The target was a SPOR domain-containing protein from Brevundimonas.

Target sequence: PAREPARTAARAPAGRWAVQVGAFRDEKVANDWLTELNRRFRTQFAAAERNVQTAGDWYRSRFTGLTETGAKSACEALAERRVTCMVIGPD

Starting nanobody, numbered sequentially along the chain like the target: QVQLVESGGGLVQPRGSLRLSCAASGFTLSSGEVSWYRQAPGKEREMVSTIVTGLGYTNYSDSVKGRFTISRDNAKNTVYLHMNSLKPEDTAVYYCNAGFFFPMPWGQGTQVTVSS

A model of the two together, with the target as the first chain:
């Protein structure tokens, strides 16, 4: 077969920064929190991907693919609404 | 600098009530999962109740359902455990903990003793 199928491209990363917005013992809860915050903070997370990172017994709720400025401004916006937020830089 | 402090324990008669407090400093409880645990002498620490503060989800162990209520006061950065209909089996040191950005060390706890 000479024809290659078109690659299904992953969305190109906009940035290498992330924010962590919570950690929970239940994966569904971790996802529910991301969904809620994505709804409440649409502007801040429009370009972000939602990811749940497993760490031991915990499921960490993260928005990834952010620029440095985007991550920092997102956490500032969340802090104004008393939502805890931690900026995570690239490795 | 980041800590959780338990208080409100004491000696109480059976069928009595107590309210325990879990006060946070150095971080905000409003976006995390806060749990009460207890440990009786010679037993492993067990979960009693959990609140997911941002979503309002609560869970209770079977042994305390209908008798204990977990709640929060975001203005005071505090989670409460309202304990009613206390039994001698509820005697334990009670601890709160939060799964936030990193594991919190266990605090000193607060002793609840239900006398016969």
């Amino acid at each position: 077969p000479a024809r290659e199928p078109a690659r299904t491209a992953a969305r190109a990363p906009a940035g290498r920064w992330a924010v962590q917005v919570g950690a929970f013992r239940d994966e569904k809860v971790a996802n529910d929190w991301l969904t809620e915050l994505n709804r409440r903070f649409r502007t801040q997370f429009a370009a972000a991907e939602r990811n749940v990172q497993t760490a031991g017994d915990w499921y960490r709720s993260r928005f990834t693919g952010l620029t440095e400025t985007g991550a920092k401004s997102a956490c500032e916006a969340l802090a104004e609404r008393r939502v805890t937020c931690m900026v995570i830089g690239p490795d | 600098q980041v800590q959780l402090v338990e208080s409100g324990g004491g000696l109480v008669q059976p069928r009595g009530s107590l309210r325990l407090s879990c006060a946070a400093s150095g971080f905000t409880l409003s976006s995390g999962e806060v749990s009460w645990y207890r440990q009786a002498p010679g037993k492993e620490r067990e979960m009693v109740s959990t609140i997911v503060t941002g979503l309002g989800y609560t869970n209770y162990s079977d042994s305390v359902k209908g008798r204990f209520t977990i709640s929060r006061d975001n203005a005071k950065n505090t989670v409460y455990l309202h304990m009613n209909s206390l039994k001698p089996e509820d005697t334990a040191v009670y601890y709160c903990n939060a799964g936030f950005f990193f594991p919190m060390p266990w605090g000193q706890g607060t002793q609840v003793t239900v006398s016969s």

Every structure and binding outcome here came from prediction, and none was measured.

The first candidate changed the binder's Ser31 to Trp in CDR1. The serine lay against Thr84, in a target loop, and made hydrogen bonds to that residue, including its backbone. What the change did to predicted binding was weaken it greatly, and the starting design remained the incumbent. The variant could not be placed reliably on the target, probably because an indole was too large for a spot where a small hydroxyl had fitted.

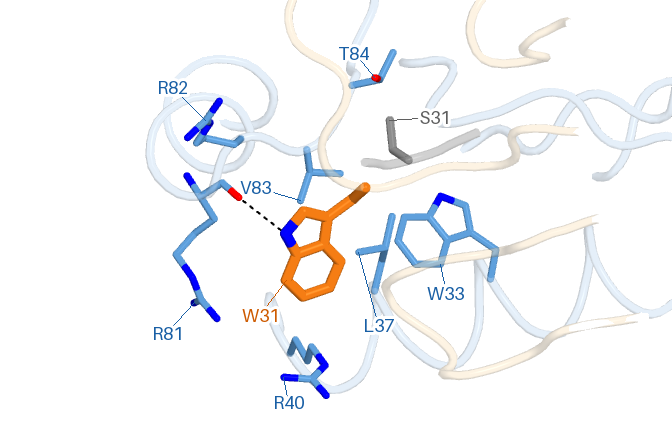
Ser31 to Trp near the target's Trp33, Val83 and Thr84, with the old side chain gray, the new one orange and target residues blue. These views use one predicted model apiece and draw its polar contacts as dashes; the text counts only contacts that most of the models share.

The next candidate combined Glu33 to Asp in CDR1, Tyr57 to Ser in CDR2 and Gly99 to Pro in CDR3. On the target, Glu33 touched Phe24 and Arg25 and hydrogen-bonded to the Arg25 backbone, Tyr57 covered Val29 and hydrogen-bonded to Asp32, and Gly99 grazed Ala23 and Trp58. This variant's modelled binding fell far short of the incumbent's, and it was dropped. No dependable complex emerged. A shorter acid, a lost ring or a stiffened loop could each have been responsible.

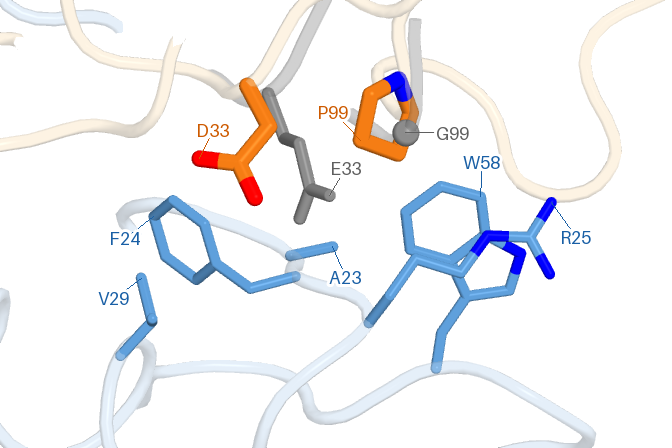
Glu33 to Asp and Gly99 to Pro, overlaid on the earlier pose, with the target's Ala23, Phe24, Arg25 and Trp58.

In CDR3, the binder's Phe101, which rested on the target's Thr84, Cys85 and Met86, was changed to Arg. Under this change, predicted affinity went down, so the phenylalanine stayed. Arginine kept only the contact with Met86, suggesting that a flexible, charged chain covered this uncharged patch less well than a nonpolar ring.

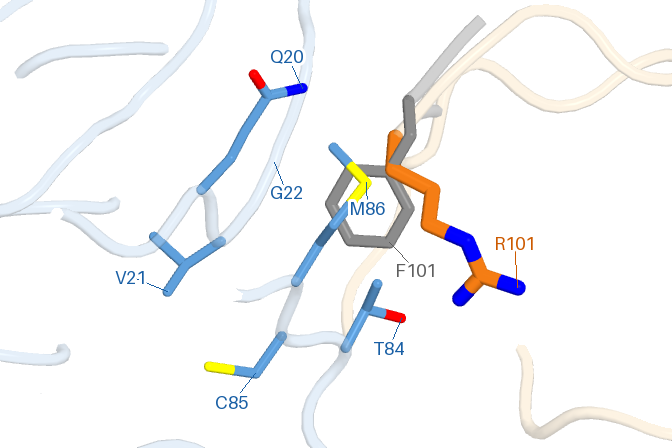
Phe101 to Arg beside the target's Thr84, Cys85 and Met86.

The binder's Leu55 in CDR2 sat against Asp32, Trp33 and Glu36 on a target helix, and the next candidate changed Leu55 to Ser. As far as predicted binding went, this was severely detrimental, and it was discarded. The prediction settled on no clear arrangement. Serine presumably lacked the nonpolar bulk to cover the tryptophan and the carbon stems of the two acids.

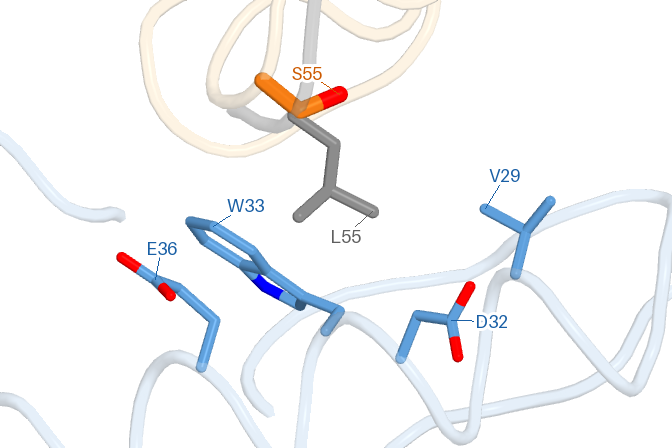
Leu55 to Ser, overlaid on the earlier pose, with the target's Asp32, Trp33 and Glu36.

Another candidate changed the binder's Ser31 to Phe, replacing the hydrogen-bonding partner of the target's Thr84. In the model, this variant looked like a much worse binder than the incumbent and was set aside. Its placement was again uncertain. Two aromatic residues had now fared alike here, which pointed to limited room, a need for the hydroxyl, or both.

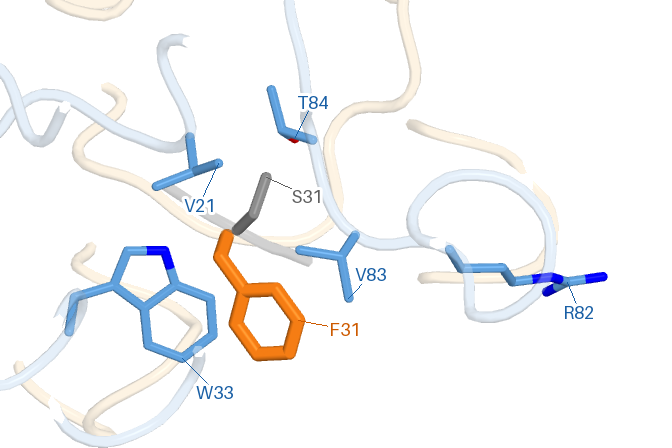
Ser31 to Phe near the target's Trp33, Val83 and Thr84.

Gly99 to Ile came next, at the CDR3 position that only brushed the target's Ala23 and Trp58. What this did to predicted binding was strengthen it, and the variant became the incumbent. Isoleucine made firm contact with both residues and also reached the target's Arg25. Glycine has no side chain, so the branched hydrocarbon probably filled space that had been left empty.

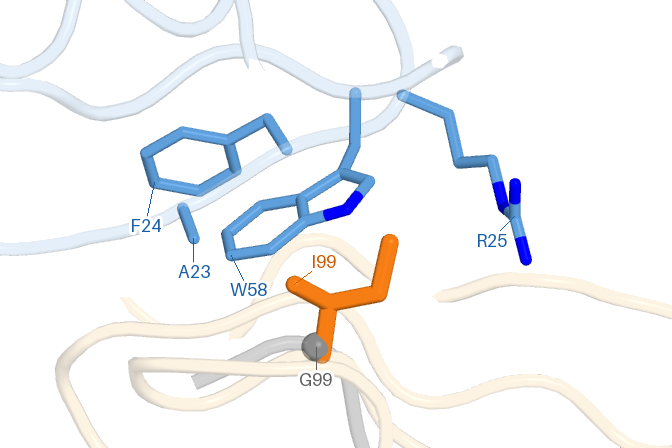
Gly99 to Ile with the target's Ala23, Phe24, Arg25 and Trp58.

The neighbouring change, Phe100 to Pro, replaced a binder ring that in this incumbent made only light contact with the target's Gly22, Ala23 and Thr84. The variant's computed binding underperformed the incumbent's, and it was not kept. Proline skimmed just Gly22 and Ala23. The binder's Thr28 and Glu33 each gained a contact, but its Ile99 lost touch with the target's Arg25. Proline's restricted backbone may have shifted the loop.

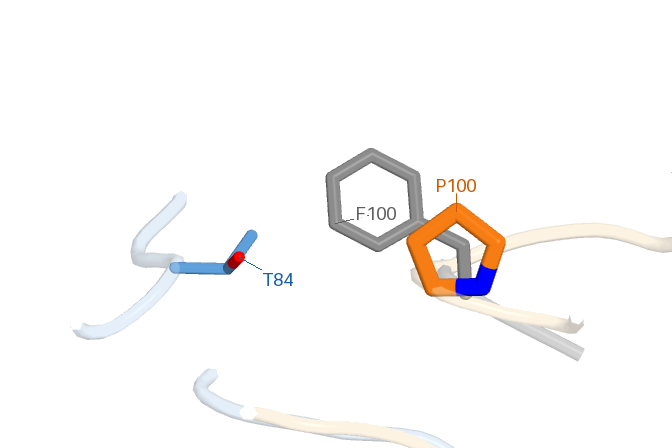
Phe100 to Pro near the target's Thr84.

Phe101 to Tyr added a hydroxyl to the binder ring, which by then touched the target's Gln20 as well as Thr84, Cys85 and Met86. Under this change, modelled affinity declined, and the incumbent stood. Tyrosine hydrogen-bonded to the Cys85 backbone but lost Gln20. Elsewhere, the binder's Phe100 backbone bonded to Gln20 and its Glu33 met the target's Phe24, while its Pro103 left the target's Trp58. As with arginine, a polar tip seemed to suit this position poorly, even when it found a partner.

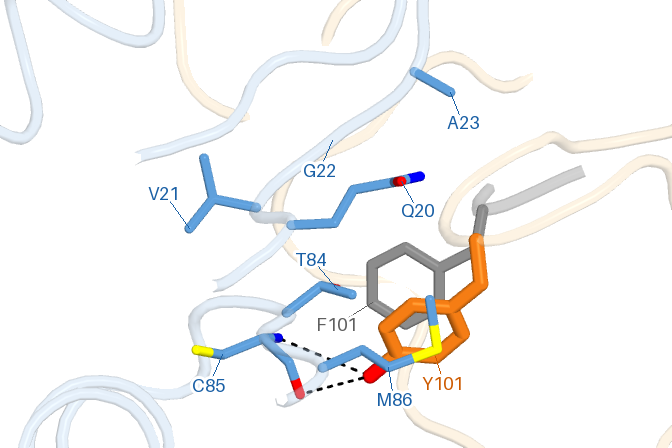
Phe101 to Tyr with the target's Gln20, Thr84, Cys85 and Met86.

Back in CDR1, Ser30 to Met removed a binder hydroxyl that hydrogen-bonded to the backbone of the target's Arg82. For predicted binding, the change was about neutral, and it was not adopted. Methionine lay along the target's Arg82 and Val83, and the binder's Thr28 and Glu33 gained contacts, while its Ser31 lost one hydrogen bond to the target's Thr84. The gains and losses apparently cancelled.

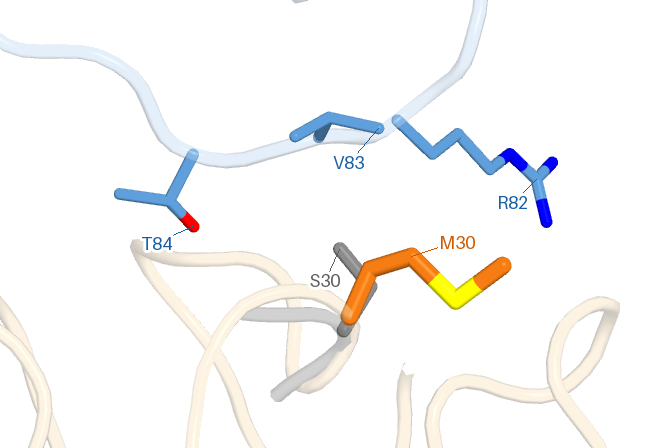
Ser30 to Met beside the target's Arg82, Val83 and Thr84.

The following candidate changed the binder's Gly32 to Leu, at a CDR1 position in glancing contact with the target's Ala23 and Phe24. This variant looked like a better binder in the prediction and took over as incumbent. Leucine settled against the target's Thr84, while the binder's Ser31 and Glu33 gained contacts with the target's Val83 and Phe24, respectively. Here too, replacing a glycine probably filled a gap, and it may have seated the surrounding loop more snugly.

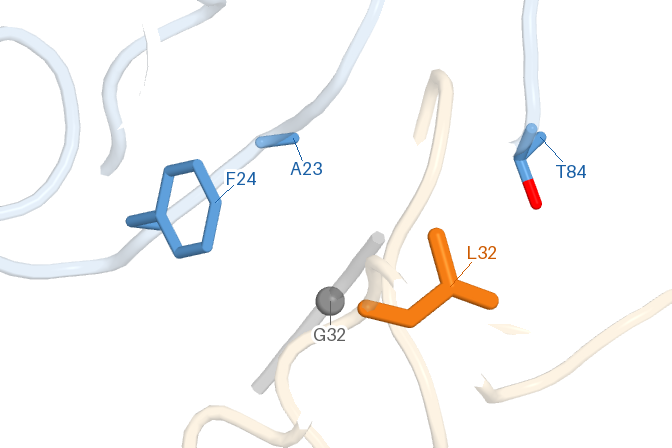
Gly32 to Leu with the target's Ala23, Phe24 and Thr84.

Met104 to Glu altered a CDR3 residue that had no consistent contact with the target. What it did to computed binding was weaken it, so the methionine was retained. Glutamate made no lasting contact either, and the contacts did not explain the loss.

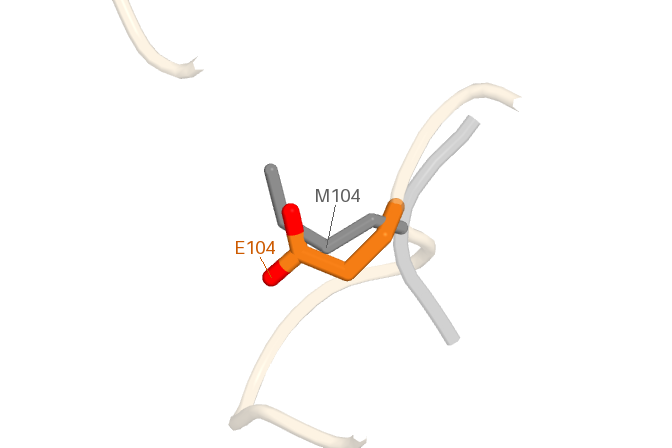
Met104 to Glu, with no target residue close enough to be drawn.

Thr53 to Ile, in CDR2, likewise changed a binder residue that did not regularly touch the target. The variant's predicted binding outperformed the incumbent's, and it was carried forward. Isoleucine also stayed clear of the target, but the binder's Ile99 now met the target's Phe24, and the backbone of its Phe101 hydrogen-bonded to the target's Gln20. The benefit was presumably indirect, perhaps through the way the binder's loops supported one another.

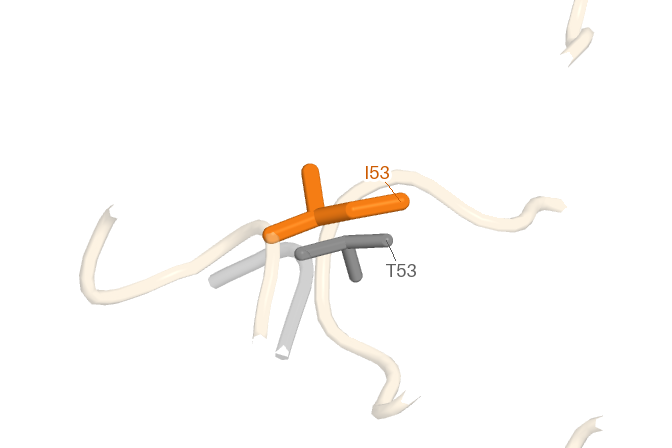
Thr53 to Ile, with no target residue near enough to appear.

The binder's Phe102 in CDR3 leaned on the target's Trp58, and the next candidate changed Phe102 to Tyr. Under this change, modelled affinity held about steady, leaving the incumbent in place. Tyrosine kept the same contact, so the shared ring seemed to do the work while the hydroxyl added little.

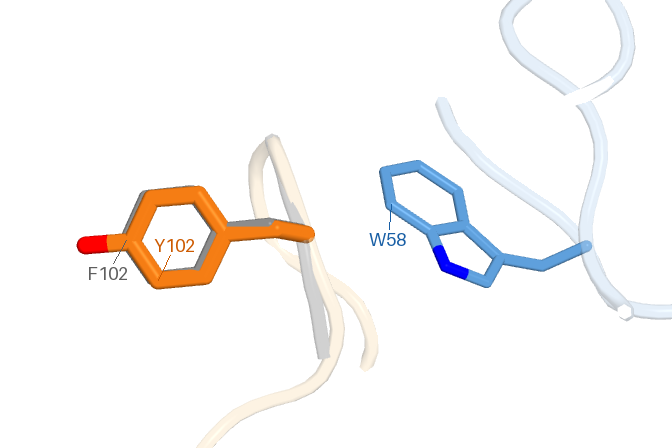
Phe102 to Tyr next to the target's Trp58.

One candidate then combined Phe101 to Ile, Phe102 to Trp and Pro103 to Ile in CDR3. On the target, Phe101 covered Thr84, Cys85 and Met86 and bonded through its backbone to Gln20, while Phe102 and Pro103 both touched Trp58. As far as predicted binding went, the set was roughly neutral, and it was left behind. Ile101 kept all those partners except Cys85, Trp102 moved to the target's Arg60 and Met86, and Ile103 had no regular partner. The binder's Met104 took up contact with Trp58, so the loop seemed to have traded one comparable arrangement for another.

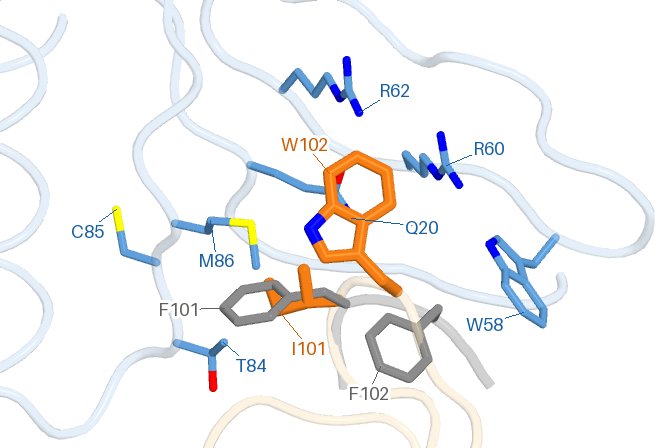
Phe101 to Ile and Phe102 to Trp with the target's Gln20, Trp58, Arg60, Thr84 and Met86.

Another combination changed the binder's Ser31 to Thr, Phe101 to Pro and Pro103 to His. Ser31 touched the target's Trp33 and Val83 and hydrogen-bonded to its Thr84. Phe101 still engaged the target's Gln20 and Thr84 through Met86, and Pro103 its Trp58. In the model, this variant looked like a better binder, and it became the incumbent with all three changes.

Thr31 kept Trp33, Val83 and the bond to the Thr84 backbone, Pro101 held only Thr84 and Met86, and His103 had no persistent contact. The binder's Phe100 now lay along the target strand at Gln20, Val21 and Gly22, although its Ile99 lost the target's Phe24 and Arg25, and its Phe102 lost Trp58. A reshaped CDR3 that seated Phe100 better was a plausible explanation, but no single change could be credited.

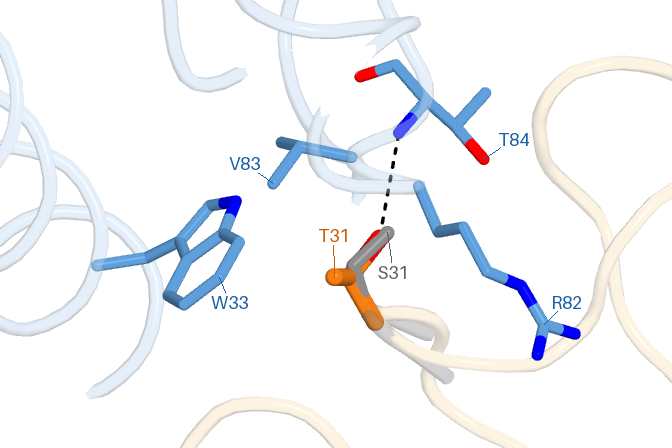
Ser31 to Thr with the target's Trp33, Val83 and Thr84.

Leu55 to Lys put a positive charge on the binder where leucine met the target's Asp32, Trp33 and Glu36. What this did to predicted binding was weaken it sharply, and it was rejected. No trustworthy complex was obtained, although the two acids might have seemed natural partners for lysine. Together with the serine result, this suggested that nonpolar cover for Trp33 mattered more than matching the charges around it.

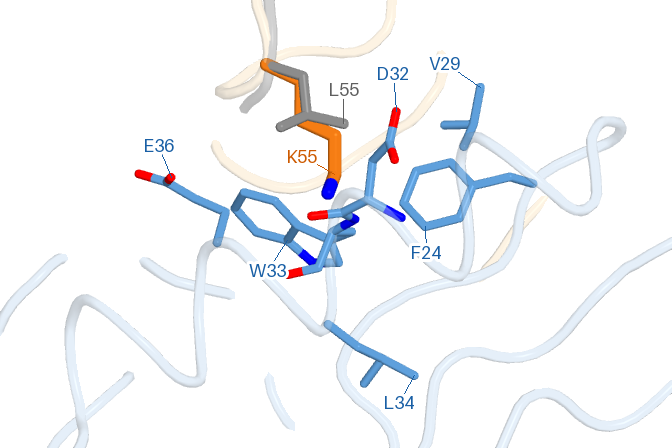
Leu55 to Lys, overlaid on the earlier pose, with the target's Asp32, Trp33 and Glu36.

Thr31 to Asp replaced the binder residue that nestled against the target's Trp33 and Val83 and bonded to its Thr84 backbone. The variant's computed binding trailed the incumbent's by a wide margin, so threonine stayed. Aspartate kept those contacts and even added to them at Thr84, so the contacts alone did not account for the drop. A likely cost was stripping water from a charged group in a tight, partly nonpolar site.

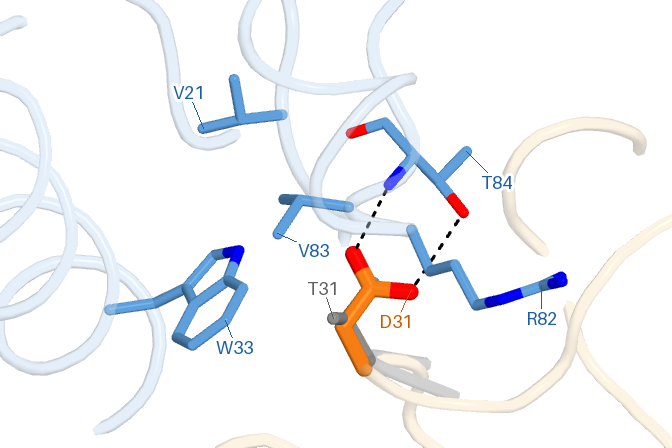
Thr31 to Asp with the target's Trp33, Val83 and Thr84.

The binder's Glu33, which touched the target's Phe24 and hydrogen-bonded to its Arg25 backbone, was changed to Ile. Under this change, predicted affinity fell steeply, and the incumbent was kept. The variant found no convincing position on the target. Isoleucine's side chain could not make that hydrogen bond, and the earlier aspartate result, though confounded by other changes, was consistent with a need for glutamate's reach as well as its polarity.

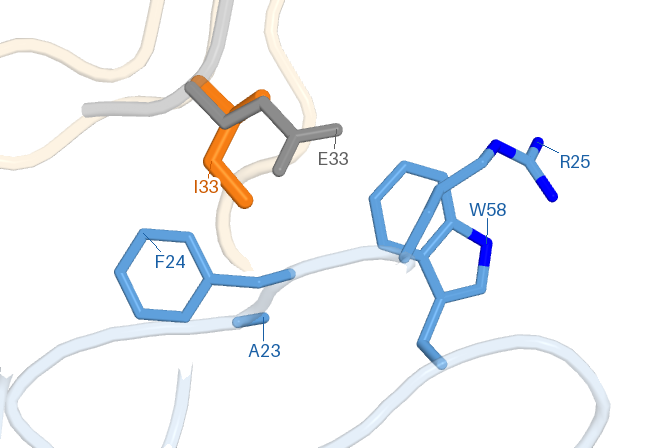
Glu33 to Ile, overlaid on the earlier pose, with the target's Ala23, Phe24, Arg25 and Trp58.

The best design overall carried Ser31 to Thr, Gly32 to Leu, Thr53 to Ile, Gly99 to Ile, Phe101 to Pro and Pro103 to His. It was predicted to bind far better than the starting nanobody, with a confidently modelled interface.

Final sequence: QVQLVESGGGLVQPRGSLRLSCAASGFTLSTLEVSWYRQAPGKEREMVSTIVIGLGYTNYSDSVKGRFTISRDNAKNTVYLHMNSLKPEDTAVYYCNAIFPFHMPWGQGTQVTVSS

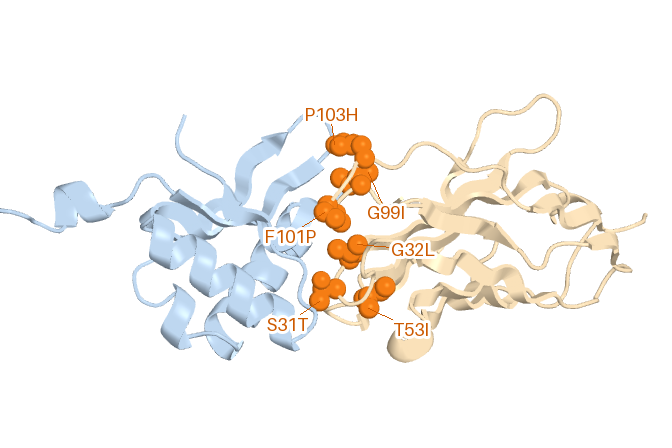
The whole final complex, with the target pale blue, the binder pale orange and side chains that differ from the start as orange spheres.

Along the target's loop from Arg82 to Thr84, the predictions favored hydrogen bonds to the backbone and a close fit. Binder position 31 did best with a small, neutral, hydroxyl-bearing residue, Ser or Thr, and Leu32 added nonpolar contact beside it. Ser30 and the backbone of framework residue Asn74 bonded to the target's Arg82, although position 30 also accepted Met. On the target helix, the predictions favored Leu55 over Trp33, with the binder's Val52 and Tyr57 covering the target's Val29, though those two were never tested alone. The binder's Glu33 supplied a favored polar link to the target's Arg25 backbone.

Across the target's strands, the predictions favored a nonpolar CDR3: Ile99 against Ala23 and Trp58, Phe100 along Gln20 to Ala23, and a nonpolar residue at 101 over Thr84 and Met86. Away from the contacts, they preferred Ile to Thr at binder position 53 and Met to Glu at 104. The binder changes they argued against were aromatic rings or Asp at 31, Ile at 33, Ser or Lys at 55, Pro at 100, and Arg or Tyr at 101.